# Substitutions in a minibinder against MopA

The target is the molybdenum-pterin-binding protein MopA from Pseudomonadota, possibly a single domain of it. The starting design is a helical minibinder of 64 residues.

Target sequence: MAMPRSTPPTAPRRAIRPRVYLEPDASVGPGKIDLLRRIDATRSISAAARSMGMSYKRAWQLVDALNRDIGAPVVATATGGRGGGGASLTERGRALVDRYAALEDRLNAAAAPELASLQALVRRTR

Starting design: PENVPSVVARFFEENPFVEEYQEQHGDEVAGEMDKIIATAKSLDELKERLAEYAEVVRKAMEAQ

The predicted pose of the binder on its target:
């Protein structure tokens, strides 16, 4: 577990943040999930990308890749005037985020002894 | 089959200066592209409005 250097901590990072490979060729990891969470929070792909230090082009590449991997849209863009424009998670996108979070929680809880064993190998630095 | 993310990905491939400009000028410029994507009523309209956006960016870079 790493301590933040320049900002107040909001929450500790999870020790296990899995990259999950699903059939036939899907790959879902913490970067893609974090992007979806930021889109959900900001309702803007440009704001989500900025908050992650990611280029706008890269954010769209990740959304495109998720759509291909899942086989259905995970992000919807607003249609004409009534909604005020922007981006949101689809029902499938929200399910993906929720189910990934549940998996992450379960892995961290189940692996607590192994994580402590690994932590014992880390040397203190000044 | 074309969709919004694939049209946007191709747009950046065809107009690499846009990514460079956005990195130099921050998220306000990318926010304009968000608006275009959110309000286009068809993929053809999206392509047209993205082409116009690219031309605005090109002229802005030439004026620097």
């Amino acid at each position: 577990m790493a301590m933040p250097r320049s900002t107040p901590p909001t929450a500790p990072r999870r020790a296990i943040r899995p990259r999950v490979y699903l059939e036939p060729d899907a790959s879902v990891g913490p970067g893609k999930i974090d992007l979806l969470r930021r889109i959900d929070a900001t309702r803007s792909i440009s704001a989500a990308a900025r908050s992650m230090g990611m280029s706008y082009k890269r954010a769209w590449q990740l959304v495109d890749a998720l759509n291909r991997d899942i086989g259905a849209p995970v992000v919807a863009t607003a249609t004409g005037g009534r909604g005020g424009g922007g981006a949101s998670l689809t029902e499938r996108g929200r399910a993906l985020v929720d189910r990934y979070a549940a998996l992450e929680d379960r892995l961290n809880a189940a692996a607590a002894p192994e994580l402590a064993s690994l932590q014992a190998l880390v040397r203190r630095t000044r | 089959p074309e969709n919004v993310p694939s049209v946007v990905a191709r747009f950046f491939e065809e107009n690499p200066f846009v990514e460079e400009y956005q990195e130099q000028h921050g998220d306000e410029v990318a926010g304009e592209m968000d608006k275009i994507i959110a309000t286009a009523k068809s993929l053809d309209e999206l392509k047209e409005r993205l082409a116009e956006y690219a031309e605005v960016v090109r002229k802005a870079m030439e004026a620097q």

The binder sits over a mostly helical patch of the target. From its first helix, Val4, Pro5 and Val8 gather around target Trp60, while Phe12 lies against target Tyr56 and Lys57. From the second, Glu19 forms a salt bridge with target Lys57 and Gln22 meets target Tyr56. The third helix sets Ala30, Met33 and Asp34 against that same tyrosine, pairs Asp27 with target Arg50, and rests Ile37 on target Trp60 and Thr77.

All structures and binding outcomes here come from computation, and none from measurement. Each step makes a substitution in the parent sequence, meaning the best design so far, and is judged against it.

1. What does E19D do, shortening an acidic side chain in the binder's second helix? Result: The variant is expected to be a stronger binder, and it becomes the parent sequence. Asp19 stays in contact with target Lys57 but no longer forms the salt bridge that glutamate made. A shorter side chain may sit more comfortably here, though the contacts alone do not explain the gain.

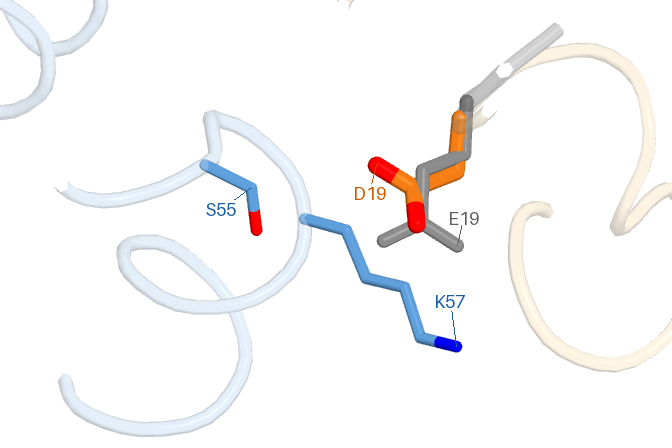
E19D beside target Ser55 and Lys57, with the old side chain in gray, the new one in orange and target residues in blue. Throughout, dashed lines are the polar contacts of just the one model drawn; the description keeps to bonds found in a majority of the models.

2. How does the design fare with F12Q, which trades an aromatic ring in the first helix for a polar amide? Result: It underperforms in silico by a wide margin, so Phe12 stays. The phenylalanine lies against target Tyr56 and Lys57, whereas the glutamine variant cannot be placed reliably on the target. The ring probably supplies a broad nonpolar face for the tyrosine and the lysine's hydrocarbon stem, which a flexible amide would replace poorly.

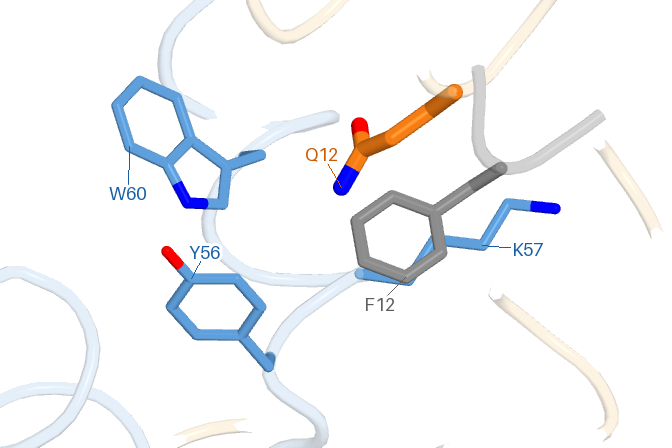
F12Q with target Tyr56, Lys57 and Trp60.

3. What follows from A9V, which puts a branched side chain in the first helix? Result: This design outperforms the parent sequence in silico, and Val9 is carried forward. Alanine only grazes target Asp64, while valine settles against target Trp60, Gln61 and Asp64. Its extra methyl groups seem to fill space beside the tryptophan. That apparently outweighs the contacts lost between binder Gln22 and target Tyr56 and, in packing, between binder Asp34 and target Ser46.

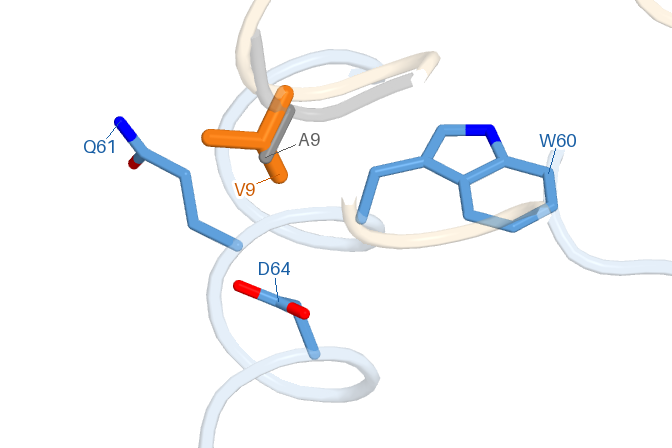
A9V with target Trp60, Gln61 and Asp64.

4. What is the effect of E45D, a shorter acid in the binder's fourth helix? Result: Predicted binding is about the same, and Glu45 is retained. Neither side chain makes a lasting contact with the target. With the charge preserved and the position away from the interface, there is presumably little for the target to sense.

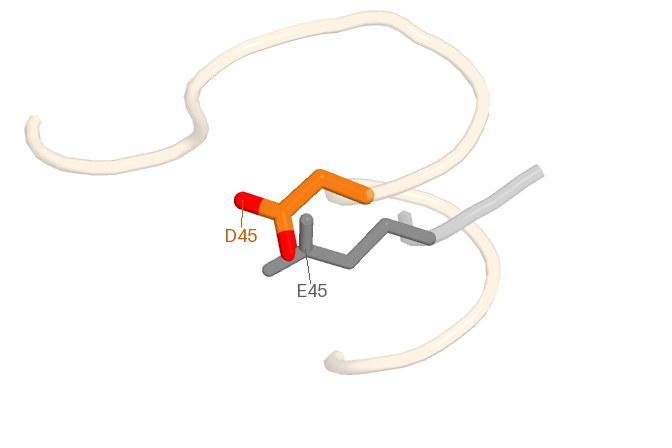
E45D, with no target residue near enough to be drawn.

5. What happens when D19N removes a charge from the second helix while keeping the side chain's size? Result: The variant is level with the parent sequence in silico, so Asp19 remains. Asparagine leans on target Lys57 just as aspartate does. Taken with step 1, this suggests that length matters more at binder position 19 than a negative charge, even with a lysine opposite.

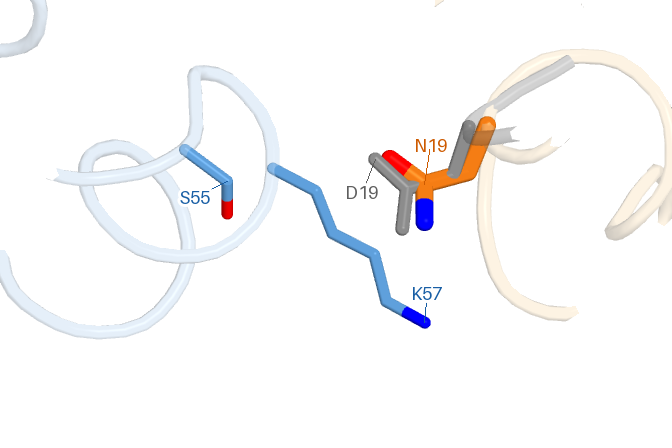
D19N near target Ser55 and Lys57.

6. How does A30D play out, adding a carboxylate to the third helix? Result: A weaker binder is expected, and the substitution is dropped. Asp30 keeps alanine's contact with target Tyr56 and forms a salt bridge with target Arg50, but binder Asp27 loses both its bridge and its packing with that arginine. Elsewhere, binder Val4 reaches target Thr77 and binder Asp19 pairs with target Lys57. The new acid may merely take over its neighbour's partner, while paying to shed water beside an aromatic ring.

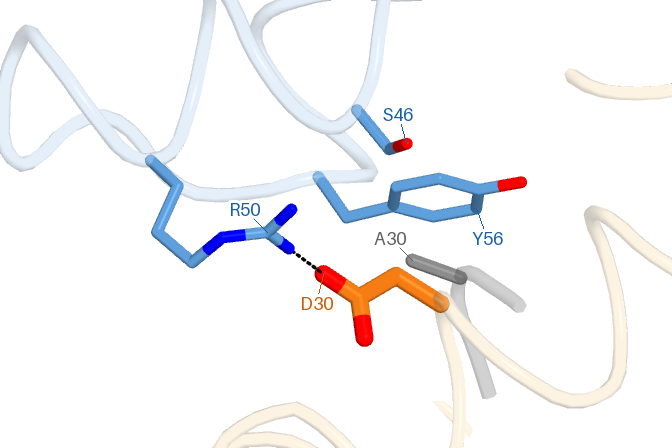
A30D with target Ser46, Arg50 and Tyr56.

7. What comes of F12A, which cuts a first-helix side chain back to a methyl group? Result: The variant is expected to be a much weaker binder and is set aside. Ala12 still meets target Tyr56 and Lys57, but the binder shifts. Target Tyr56 loses its contact with binder Ala30 and a hydrogen bond from binder Asp34, and binder Pro5 leaves target Val63. New contacts from binder Val4, Val18 and Gln22 evidently do not compensate. The ring's bulk may help hold the rest of the interface in register.

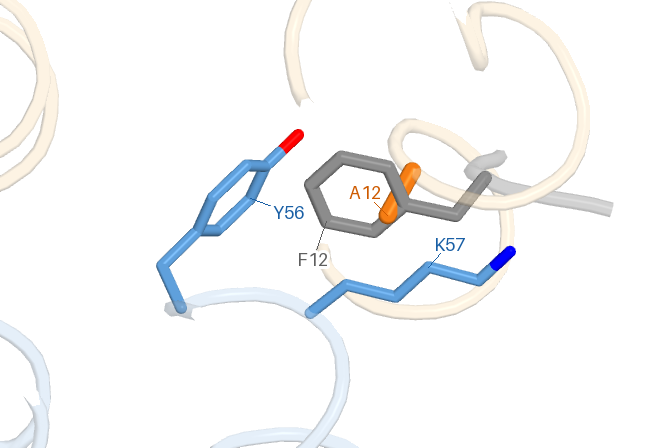
F12A beside target Tyr56 and Lys57.

8. What about A30L, a larger nonpolar residue in the third helix? Result: The computed outcome hardly moves, and Ala30 is kept. Leucine maintains the contact with target Tyr56 and extends to target Ser46, without evident benefit. Since there appears to be room here, the setback in step 6 more likely comes from aspartate's charge than from its size.

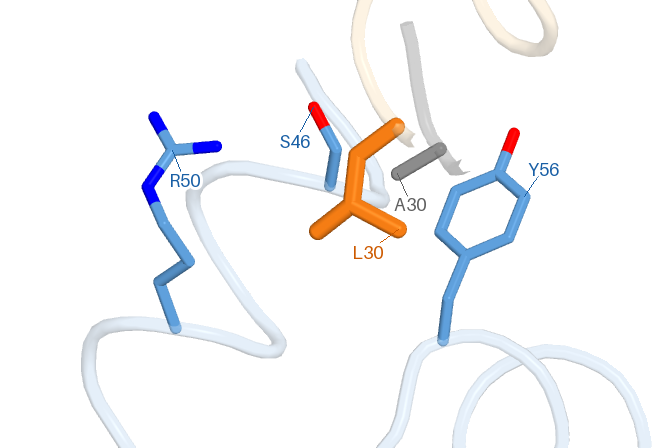
A30L with target Ser46, Arg50 and Tyr56.

9. How does the binder respond to V8N, which makes a first-helix position polar? Result: It performs about equally in silico, and Val8 stays. Asparagine rests on target Trp60 as valine does. Binder Val4 gains target Thr77, binder Asp19 bridges to target Lys57, and the backbones of binder Ala40 and target Gly80 form a hydrogen bond, while binder Asp27 loses its packing against target Arg50. Either these changes offset a cost, or this side of the tryptophan does not demand a nonpolar partner.

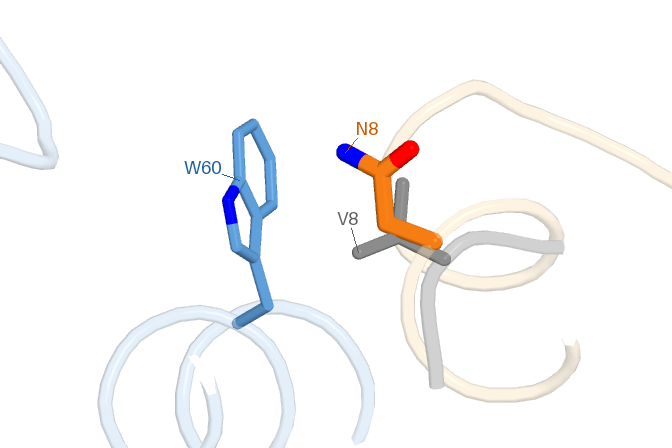
V8N next to target Trp60.

10. What does V4Y bring, with a large aromatic side chain near the start of the first helix? Result: No real difference in binding is predicted, so Val4 is retained. Valine contacts target Trp60, whereas tyrosine lies against Thr79 in a target loop. The exchange of partners appears to be an even trade.

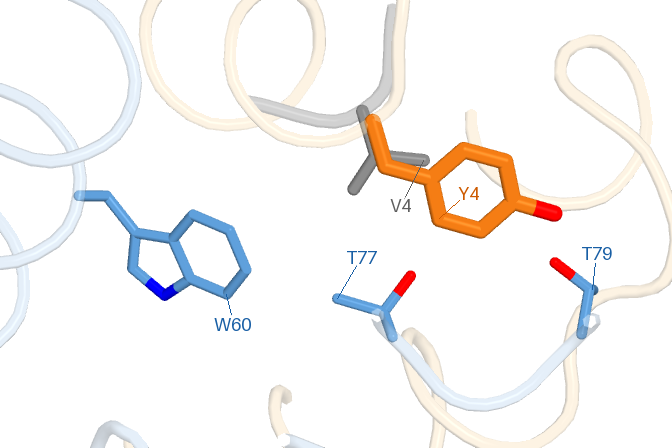
V4Y with target Trp60, Thr77 and Thr79.

11. Where does A38H lead, placing an imidazole ring on the third helix? Result: The design matches the parent sequence in silico and is not adopted. Alanine only brushes target Thr79 and Gly85. Histidine makes a hydrogen bond to the backbone of target Ala78 and lies along target Gly85 and Gly86. Glycine-rich loops are often mobile, which could be why these added contacts earn so little.

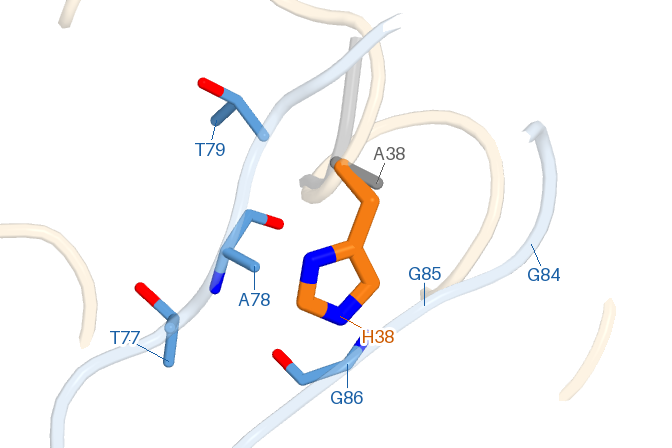
A38H with target Thr77, Ala78, Thr79 and Gly84 to Gly86.

12. What happens with N3I, a polar-to-nonpolar substitution in the loop before the binder's first helix? Result: Expected binding is essentially unchanged, and Asn3 remains. Asparagine has only a glancing contact with target Asp64, and isoleucine an equally faint one with target Asn67. The position is probably too peripheral for a hydrophobic side chain to bury much surface.

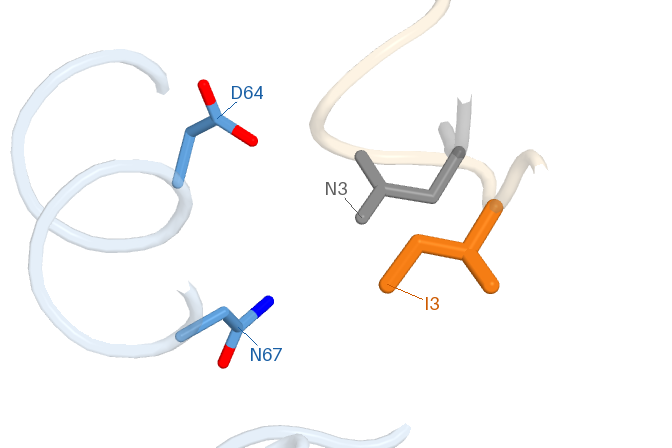
N3I near target Asp64 and Asn67.

13. How does F12Y fare, adding a hydroxyl to the ring in the first helix? Result: It neither outperforms nor underperforms in silico, and Phe12 is kept. Tyr12 holds on to target Lys57 but lacks phenylalanine's contact with target Tyr56. Binder Val4 picks up target Thr77 and binder Asp19 bridges to target Lys57, while the packing between binder Asp27 and target Arg50 is lost. Set beside glutamine and alanine, tyrosine suggests that an aromatic ring is what counts here, even if its exact contacts vary.

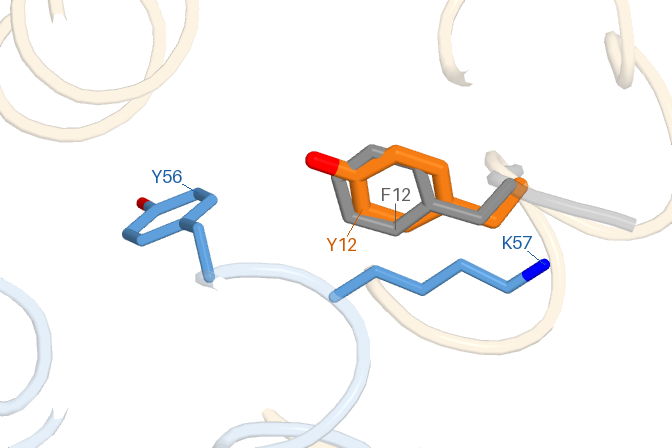
F12Y beside target Tyr56 and Lys57.

14. What is the effect of A38R, a long, positively charged side chain on the third helix? Result: The variant is expected to bind about as well as the parent sequence, which stays in place. Alanine's faint contacts give way to a hydrogen bond between the backbones of binder Arg38 and target Gly80, and binder Val4 gains target Thr77. That bond does not use the arginine's charged group, which seems to find no partner.

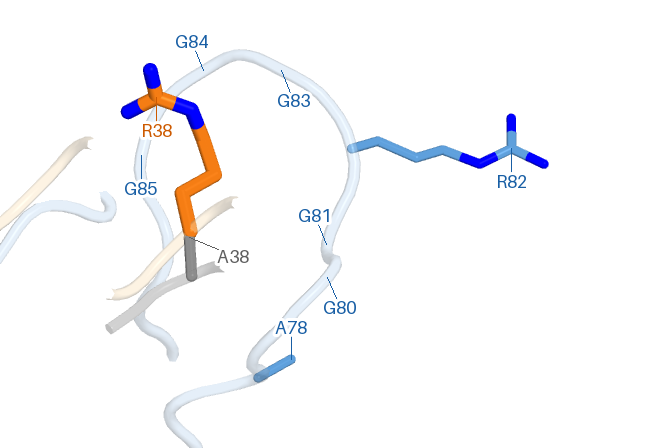
A38R with target Ala78 and the stretch from Gly80 to Gly85, including Arg82.

15. What does M33Q do, swapping a third-helix thioether for an amide of similar length? Result: A far weaker binder is expected, so Met33 stays. Methionine presses against target Tyr56, and with glutamine no dependable bound arrangement emerges, leaving no new contacts to interpret. Because the side chains are close in size, polarity is the likely cause: methionine can mould itself to an aromatic ring without needing hydrogen-bond partners.

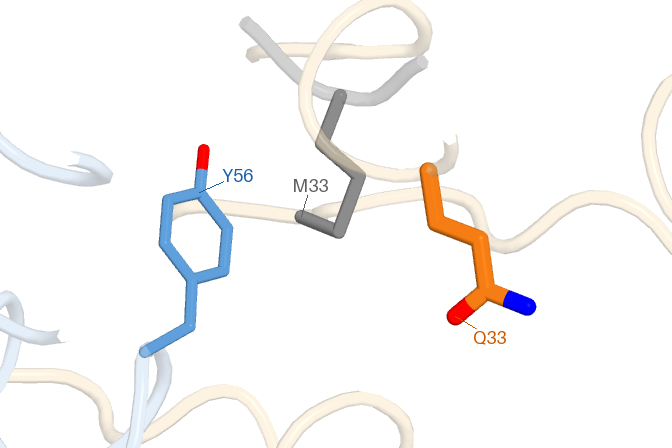
M33Q beside target Tyr56, with the variant superimposed on the earlier design's pose.

16. What follows from A38Q, which gives the third helix a neutral amide? Result: In silico it is a draw, and Ala38 is retained. Glutamine reaches target Gly86, where alanine only skims the loop, and binder Val4 again meets target Thr77. Histidine, arginine and glutamine each engage this loop differently with the same outcome, so binder position 38 appears to have little influence.

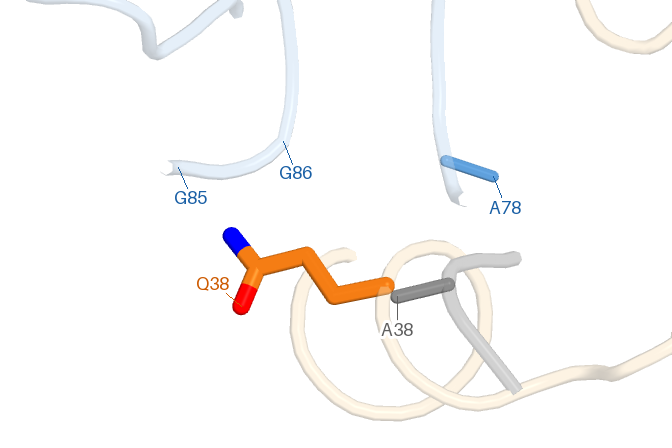
A38Q with target Ala78, Gly85 and Gly86.

17. How does the design respond to V9S, a small hydroxyl side chain in the first helix? Result: It underperforms the parent sequence in silico, and Val9 stays. Serine loses valine's contact with target Trp60 and scarcely reaches target Gln61 and Asp64, although binder Asp34 regains its packing against target Ser46. This agrees with step 3: both alanine and serine seem to lack the nonpolar bulk to fill this spot.

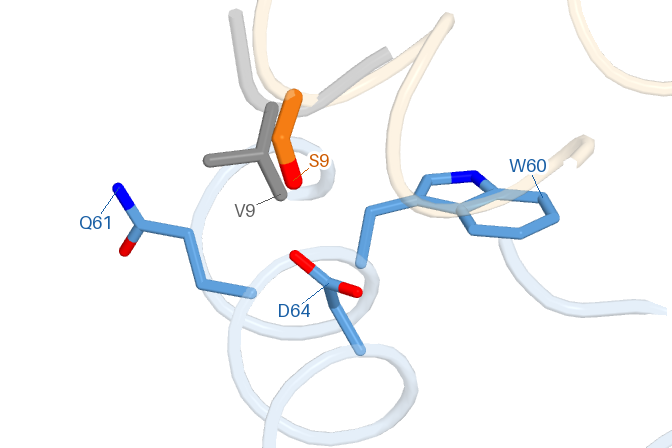
V9S with target Trp60, Gln61 and Asp64.

18. What comes of P5A, which replaces a proline early in the first helix? Result: The variant is expected to be a stronger binder, and Ala5 is adopted. Alanine touches the same target residues as proline: Trp60, Val63 and Asp64. Elsewhere the packing lost in step 3 returns, with binder Gln22 against target Tyr56 and binder Asp34 against target Ser46. Removing the rigid ring may let the helix settle so that these contacts can coexist with Val9.

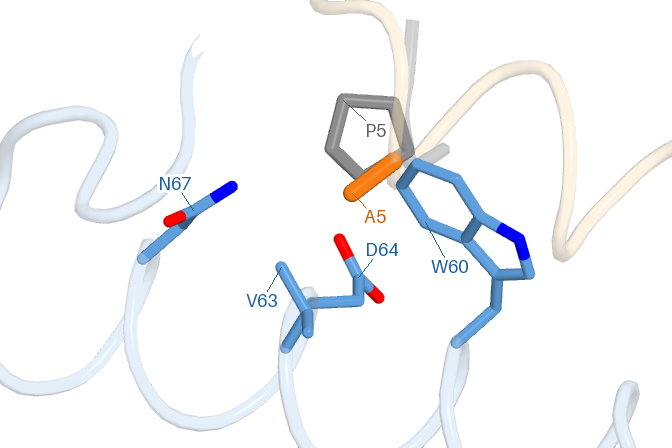
P5A with target Trp60, Val63, Asp64 and Asn67.

The best design overall carries P5A/A9V/E19D. It far outperforms the starting design in silico, and its interface is predicted with confidence.

Final design: PENVASVVVRFFEENPFVDEYQEQHGDEVAGEMDKIIATAKSLDELKERLAEYAEVVRKAMEAQ

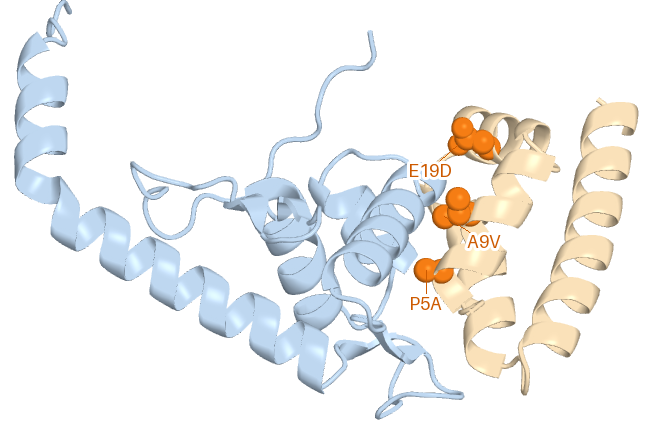
The whole final complex, with the target in pale blue, the binder in pale orange and the side chains that differ from the start as orange spheres.

The predictions favor a binder that covers target Tyr56 and Trp60 with well-fitted, largely nonpolar side chains. Near target Tyr56 and Lys57, that means an aromatic ring at binder position 12 and methionine at 33. Beside target Trp60, it means valine at binder position 9 and alanine in preference to proline at 5. Opposite target Lys57, a short aspartate or asparagine suits binder position 19, with no apparent need for a salt bridge. The final interface also uses binder Asp34, hydrogen-bonded to target Ser44, Ser46 and Tyr56, along with binder Gln22, Asp27 and Ile37, although no step tests these positions.

In the binder, the predictions argue against glutamine or alanine at 12, glutamine at 33, a very small side chain at 9 and an acid at 30. They tolerate the substitutions tried at 3, 4, 8, 38 and 45, and show no reward for the extra contacts made with the target's glycine-rich loop.